# Side-chain swaps in a nanobody against a Planctomycetia acetyltransferase domain

The surface covered by this nanobody belongs to a GCN5-related N-acetyltransferase domain protein from Planctomycetia. It spans helices, loops and neighbouring strands, and mixes charged side chains with small nonpolar patches. All structures and binding outcomes described here are computed, not measured.

Target sequence: MQPSITIRMSTAEDAKAVATVFRVAFAPLRAIYRPSEHTAARQPLGQQEGTRLVAELDQQVVATVQFDSHEDYLHVIGLAVHPQHQQKGIARRLLDWIDSQALSAGRTAIVLRTIEQTGNVPVFERLGFRSIDEGVSDRFESGIYPELYEVKMRRTISSPIGKVPRELP

Starting nanobody: QVQLQESGGGLVQPGGSLRLSCAASGSIEGIYTMGWYRQAPGKQRELVAAIEYDGGTDYADSVKGRFTISRDNAKNTVYLQMNSLKPEDTAVYYCTAYDEVRPVFYWGQGTQVTVSS

Co-folded model of the target and the binder:
Amino acid sequence: MQPSITIRMSTAEDAKAVATVFRVAFAPLRAIYRPSEHTAARQPLGQQEGTRLVAELDQQVVATVQFDSHEDYLHVIGLAVHPQHQQKGIARRLLDWIDSQALSAGRTAIVLRTIEQTGNVPVFERLGFRSIDEGVSDRFESGIYPELYEVKMRRTISSPIGKVPRELP
Amino acid sequence: QVQLQESGGGLVQPGGSLRLSCAASGSIEGIYTMGWYRQAPGKQRELVAAIEYDGGTDYADSVKGRFTISRDNAKNTVYLQMNSLKPEDTAVYYCTAYDEVRPVFYWGQGTQVTVSS
């Protein structure tokens, strides 16, 4: 029997659960990268938070993702799945929900950035993304790598016929 | 939505000690890293020390062995113990907090540390 996964917009009451998911999901990455002094010294003015989704399994928040809207695409930020619930299709479910939003808004793609040294590029490739740009990161630094590379990845939304958007609550 | 309140700066003689404190309040659930940057007149801000939620620490080379960062997660407060102070440590010290969820850095207003005879 497959567990029932519910995807919904986050509320303020989710803040602790979301932080817990981030903390545990990102633990293996902490040795690889952290925000750089350059990023810390340069704080963007007027930046808005994007829309946040959570995935619930048995009424527990087990994954989260943020996205914001750009002219041609939606930008995906901070996709995190609790380690004990990985490889259950939860990331794909969250991204499919976002595909529906991008399509409804007239966008044809979703875009994200990842750090090459984390090994996450192949993970996103299996989720339908492809690399479209790469550069030396000035936003992140590492205690074990002399340079980190940021990879911009894009997933084109191919056909609306094969996907039925969910109605939002 | 996050406020950082520094305290503990002041004037001290070379070789002396100070302890800085920074308390975080507000929407703090996503804060993973807290730390201290400093800025001397005419210079860029530089990292002094950082501490992660799980206790991992990092220090600038210029302060290793003299400064110790620590954190009380129950009080959402970070401390910087500064020993063996030198005139080159004179700067405004800024508390920082990184919220990994949003993601965004927050900054305190700064506290002056002056090391002078």

Numbering runs sequentially along each chain and follows no antibody scheme. Target residues are labelled as such, and all others are the binder's.

In the starting model, E29 and Y32 of CDR1 lie against target A15, K16 and R30. In CDR2, Y53 meets target R23 and D58 pairs with target R34. CDR3 covers target A19, F22 and P35, with salt bridges from E100 to target R30 and from R102 to target E49. Framework residues Y37 and W107 rest on target A40.

Each mutant is built on and compared with the incumbent, the best design so far.

## G30→R/Y53→I/Y98→F/F105→W

For binding to the target, G30→R/Y53→I/Y98→F/F105→W is predicted to be very harmful. In the incumbent, G30 grazes target A19, Y53 meets target R23, and Y98 and F105 share target P35. The mutant cannot be placed reliably. Crowding by the larger arginine or tryptophan is possible, but no swap can be blamed individually.

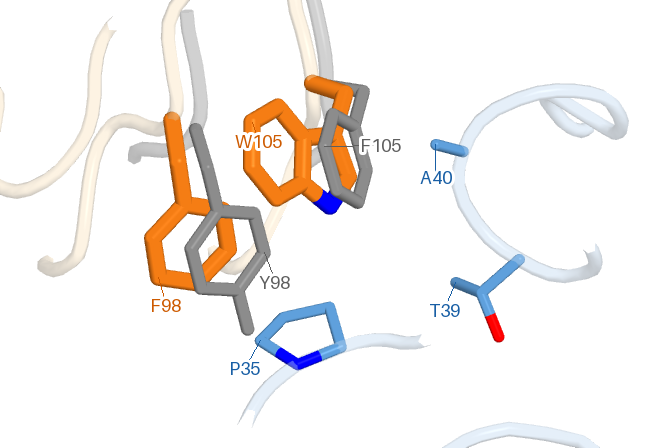
F105→W and Y98→F overlaid on the earlier pose near target P35, T39 and A40, with old side chains gray, new ones orange and target residues blue. Only one of the repeated predictions is pictured each time, with dashes for its possible hydrogen bonds; only those that persist from model to model count as bonds in the text.

## Y32→L

When Y32→L is introduced, the modelled complex is far weaker. The CDR1 tyrosine lies against target R30, whereas the leucine mutant has no dependable pose. A flat ring may suit this arginine in a way that a shorter, branched side chain does not.

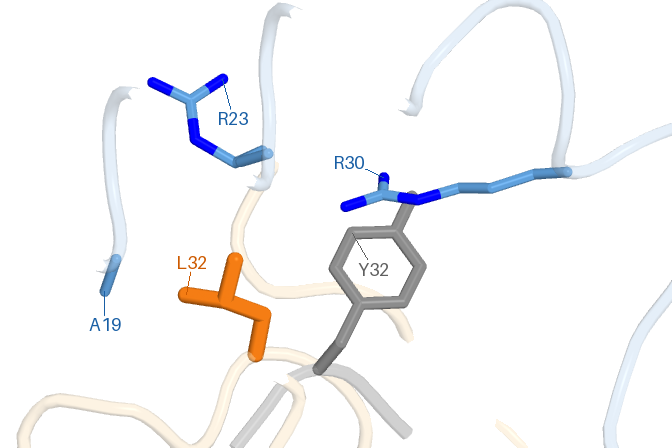
Y32→L with target A19, R23 and R30.

## D58→K/F105→H

With D58→K/F105→H in place, the target is predicted to be engaged better than by the incumbent. The charge reversal in CDR2 trades a salt bridge to target R34 for one to target E141, although it leaves K58 near the like charge of that arginine. In CDR3, H105 stays against target P35, A40 and Q43, but loses the contact with target T39 and the backbone hydrogen bond to target Q43. Either swap could supply the gain, and both are carried forward.

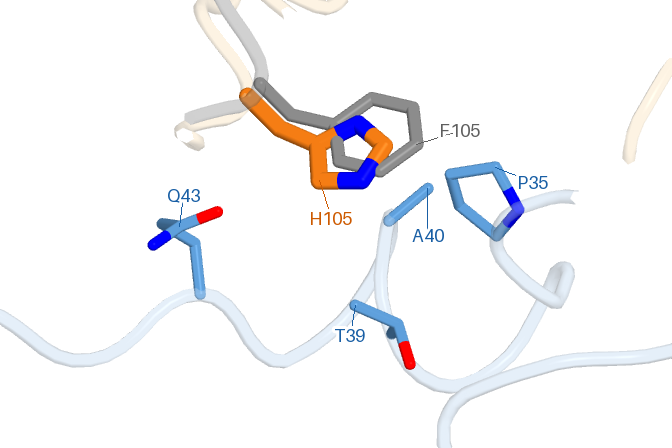
F105→H with target P35, T39, A40 and Q43.

## H105→N

For predicted binding, H105→N is harmful. Histidine spans target P35, A40 and Q43, while asparagine retains only the alanine. The smaller amide probably covers this patch less well than a ring, and a new salt bridge between E52 and target R34 does not make up the difference.

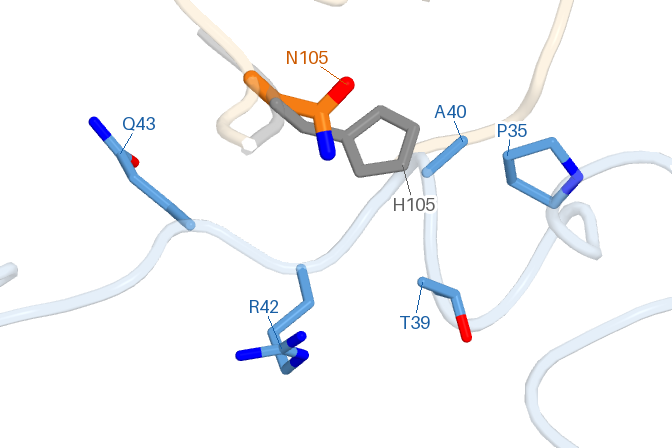
H105→N with target P35, T39, A40 and Q43.

## Y32→W/Y53→D/E100→F/R102→H

When Y32→W/Y53→D/E100→F/R102→H is introduced, the computed complex is much weaker. The binder shifts, W32 gains target F26, and D53 forms salt bridges with target R23 and R30. In CDR3, however, F100 gives up the bridge to target R30 and H102 the bridge to target E49. These losses may outweigh the new contacts, though the swaps are not separated.

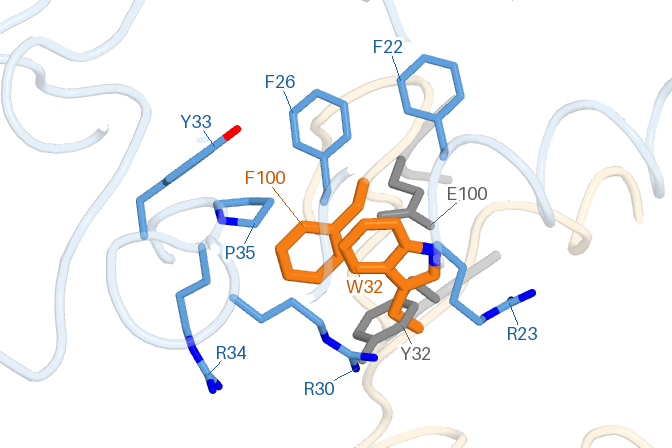
Y32→W and E100→F with target F22, R23, F26, R30, R34 and P35.

## V101→E

With V101→E in place, predicted engagement is far worse than the incumbent's. This CDR3 valine sits on target A19 and F22 while its backbone hydrogen-bonds to target R52. The mutant yields no credible pose, plausibly because a carboxylate on this nonpolar patch must shed water for little return.

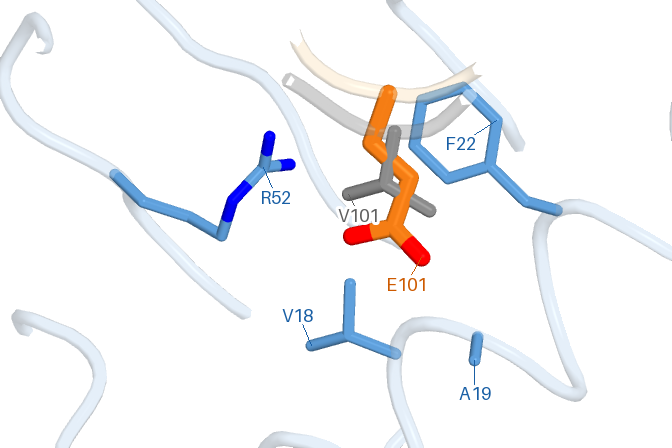
V101→E overlaid on the earlier pose, with target V18, A19, F22 and R52.

## E29→D/E52→D/Y53→W/G56→Q

For binding to the target, E29→D/E52→D/Y53→W/G56→Q is predicted to be beneficial. In CDR1, D29 keeps the old contacts and adds a salt bridge to target K16 and a backbone hydrogen bond to target R23. In CDR2, D52 pairs with target R34, which E52 only brushes, and Q56 leans on the same arginine where glycine makes no lasting contact. W53 takes the tyrosine's place against target R23.

Nearby, Y32 gains a hydrogen bond to target R34 and contact with target P35. The shorter acids may position their charges better, but the credit belongs to the group, and all four swaps enter the incumbent.

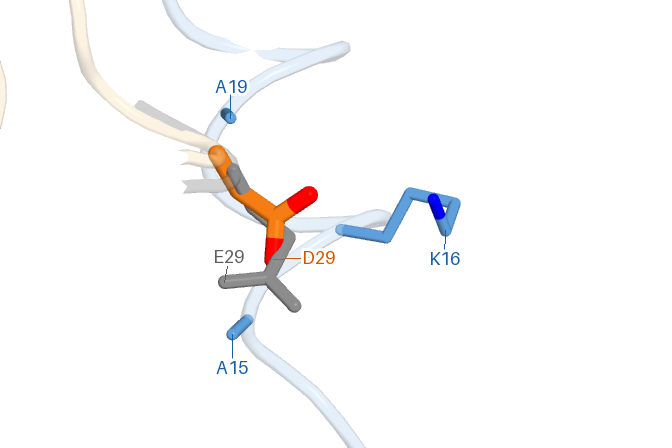
E29→D with target A15, K16 and A19.

## Y32→F

When Y32→F is introduced, the complex is expected to be far weaker. Phenylalanine still lies against target R30 and P35, but cannot hydrogen-bond to target R34. A50 and K58 also lose their packing against target E37. Since only the hydroxyl is removed, the ring alone appears insufficient here.

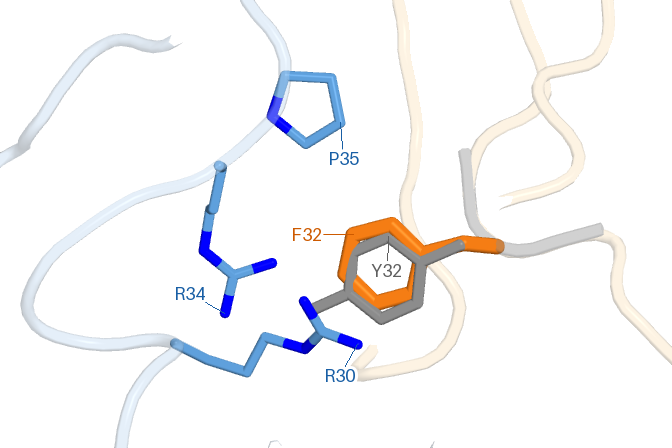
Y32→F with target R30, R34 and P35.

## D52→G

With D52→G in place, the target is predicted to be engaged much less well than by the incumbent. Glycine removes the salt bridge to target R34, and the positive K58 again lies near that arginine. Y32 loses its hold on target R34 and P35, and D29 its backbone bond to target R23. The aspartate therefore seems to help organize contacts beyond CDR2.

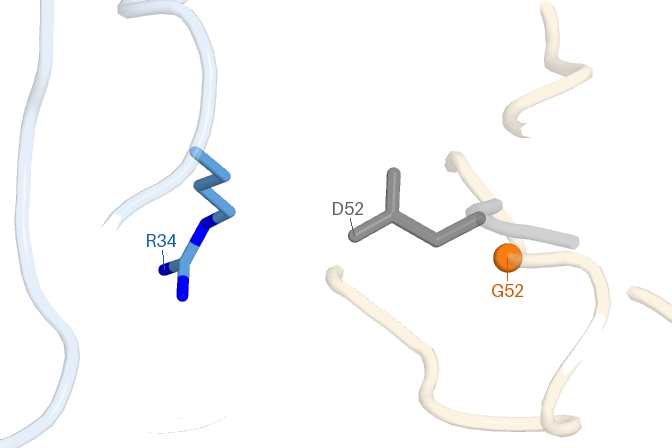
D52→G with target R34.

## Y32→M/T33→S/Y98→T/E100→L

For modelled binding, Y32→M/T33→S/Y98→T/E100→L is severely harmful. The swaps remove the tyrosine rings over target P35, the hydroxyl bonded to target R34 and the acid paired with target R30, while T33 has little contact to lose. No trustworthy pose results. This fits the earlier sensitivity of Y32 without isolating it.

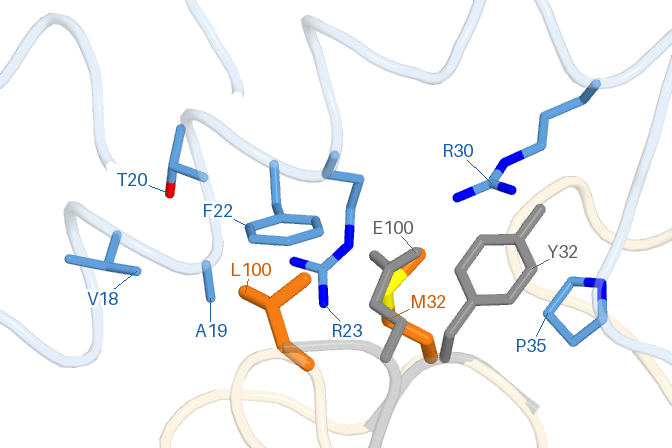
Y32→M and E100→L overlaid on the earlier pose, with target F22, R23, R30 and P35.

## D54→S

When D54→S is introduced, the predicted complex is far weaker. In the incumbent, D54 of CDR2 joins D52 in pairing with target R34. The mutant has no well-defined placement, suggesting that a small neutral hydroxyl cannot stand in for the negative charge.

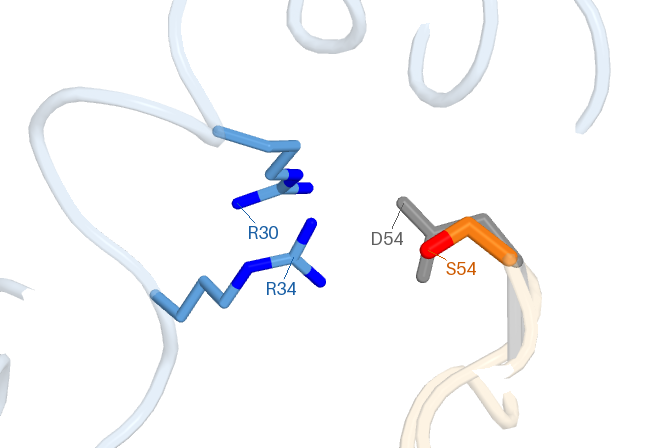
D54→S overlaid on the earlier pose, with target R30 and R34.

## T33→M/D52→G/K58→I/Y98→F

With T33→M/D52→G/K58→I/Y98→F in place, computed engagement falls far below the incumbent's. The mutant lacks the charges that link D52 to target R34 and K58 to target E37 and E141. Its pose is uncertain, so the effects of M33 and F98 near target P35 cannot be read. D52→G is very damaging alone and could suffice to explain the result.

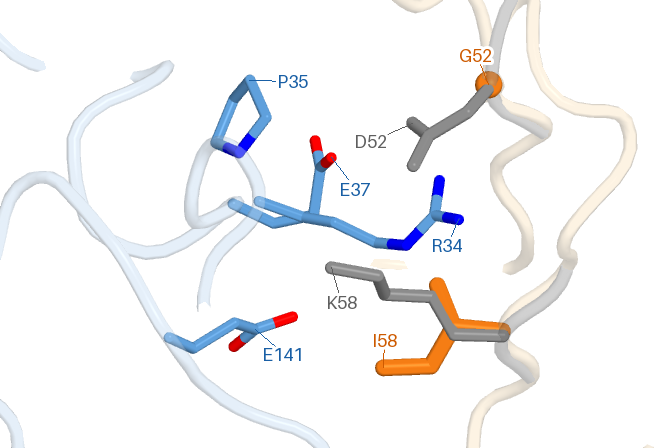
K58→I and D52→G overlaid on the earlier pose, with target R34, P35, E37 and E141.

## T33→K

For binding to the target, T33→K is computed to be beneficial. The CDR1 threonine only skims target P35 and E37. Lysine lies along both, hydrogen-bonding to the proline's backbone and forming a salt bridge with the glutamate. Its reach and positive tip probably account for the gain. Elsewhere, H105 gains a hydrogen bond to target T39, while K58 loses packing against target E37 but keeps the salt bridge. This mutant becomes the incumbent.

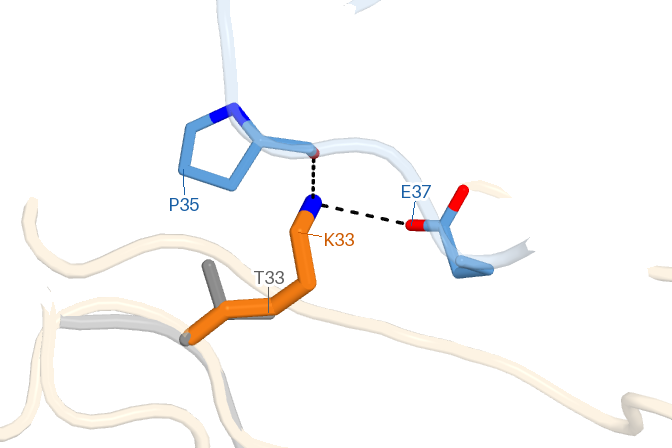
T33→K with target P35 and E37.

## W53→F/H105→F

When W53→F/H105→F is introduced, the modelled complex is weaker. F53 still meets target R23, with a smaller ring. F105 remains against target T39 and A40, but exchanges the hydrogen bond to that threonine for a backbone bond to target Q43. Reduced aromatic surface or the altered hydrogen bonding could be responsible.

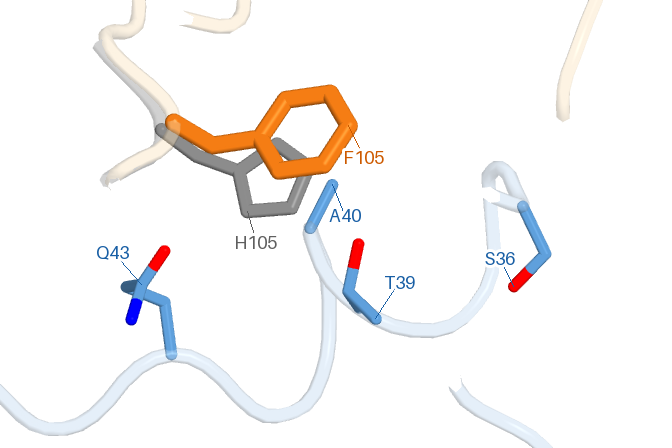
H105→F with target S36, T39, A40 and Q43.

## D54→Y/H105→N

With D54→Y/H105→N in place, the target is expected to be engaged far worse than by the incumbent. Y54 rests on target R30, and the salt bridge to target R34 is gone. N105 hydrogen-bonds to target Q43 instead of target T39. The disturbance seems to reach CDR1, where Y32 loses its bond to target R34 and K33 its close fit against target P35 and E37.

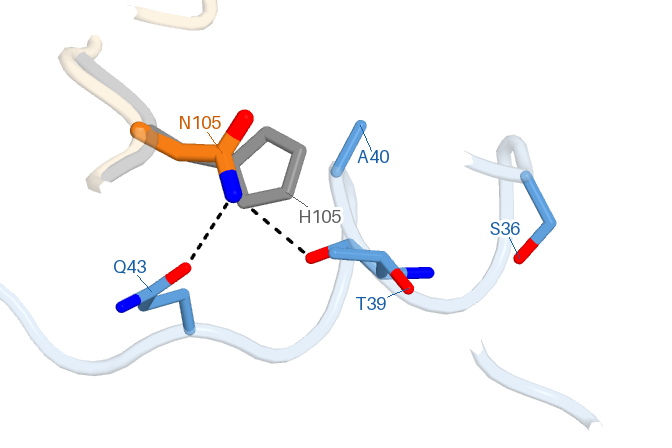
H105→N with target S36, T39, A40 and Q43.

## Y32→W/W53→S/Y98→M/R102→K

For predicted binding, Y32→W/W53→S/Y98→M/R102→K is very harmful. It removes the Y32 hydroxyl bonded to target R34, the W53 ring on target R23 and the Y98 ring on target P35. K102 keeps a charge that could pair with target E49, but with shorter reach. No reliable pose emerges to show which change matters most.

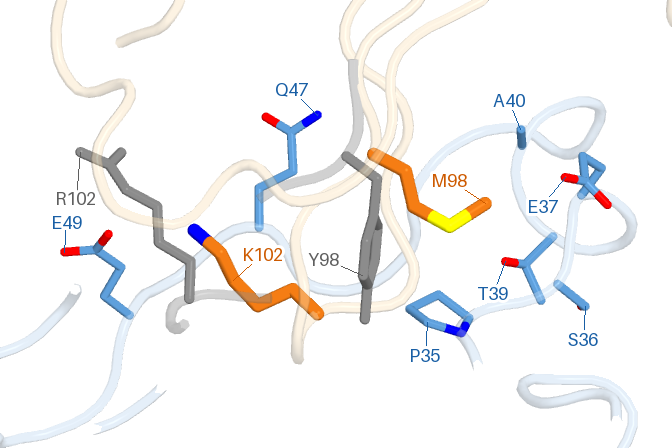
R102→K and Y98→M overlaid on the earlier pose, with target P35, E37, Q47 and E49.

## D54→Y

When D54→Y is introduced alone, the computed complex is weaker. Tyrosine forfeits the salt bridge to target R34 and only grazes target R23 and A27. Y32 and K33 lose the same contacts as in D54→Y/H105→N, so the larger drop in that mutant probably reflects N105. New bonds from I31 and E100 to target R23 may soften the loss here. As with serine, a neutral replacement appears to serve less well than aspartate.

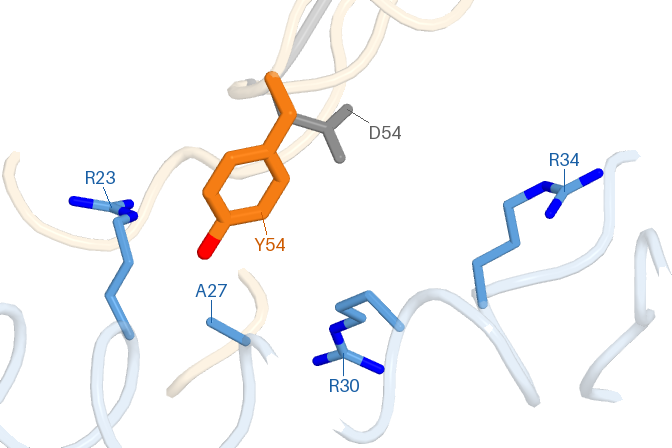
D54→Y with target R23, A27, R30 and R34.

## E29→D/T33→K/E52→D/Y53→W/G56→Q/D58→K/F105→H

The best design overall is the incumbent established by T33→K, which carries these seven swaps. It is predicted to bind far better than the starting nanobody, and its interface is modelled with confidence.

Final sequence: QVQLQESGGGLVQPGGSLRLSCAASGSIDGIYKMGWYRQAPGKQRELVAAIDWDGQTKYADSVKGRFTISRDNAKNTVYLQMNSLKPEDTAVYYCTAYDEVRPVHYWGQGTQVTVSS

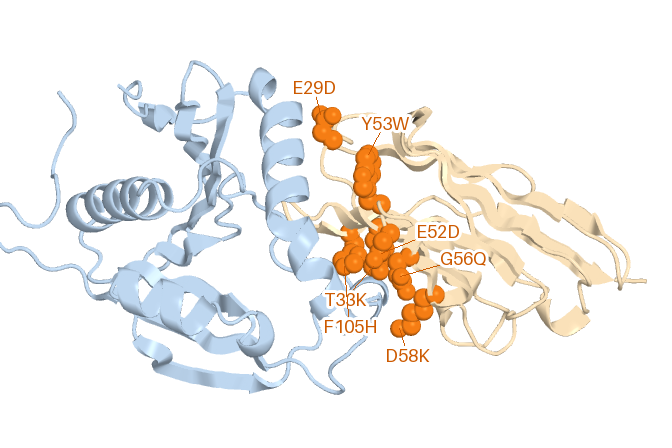
The whole final complex, with the target pale blue, the binder pale orange and side chains that differ from the start as orange spheres.

## What this target wants from a binder

The predictions favor charges matched to each part of the surface. Around target R34, they favor aspartates at 52 and 54, together with a tyrosine at 32 whose hydroxyl bonds to that arginine and whose ring covers target R30 and P35. Beside target E37, they favor lysine at 33. Single swaps support each of these choices, as they do the nonpolar V101 over target A19 and F22, and histidine over asparagine at 105, by target T39 and A40.

D29 at target K16, W53 at target R23, Q56 at target R34 and K58 at target E37 and E141 are favored only as members of groups. Y98 on target P35 and the salt bridges from E100 to target R30 and from R102 to target E49 also seem worth keeping, although none is tested alone. Framework residues Y37 and W107 cover target A40 and are never varied.

The predictions disfavor removing the acids at 52 and 54, placing a negative charge at 101, shrinking 105 to an amide, and replacing Y32, even with a residue as similar as phenylalanine.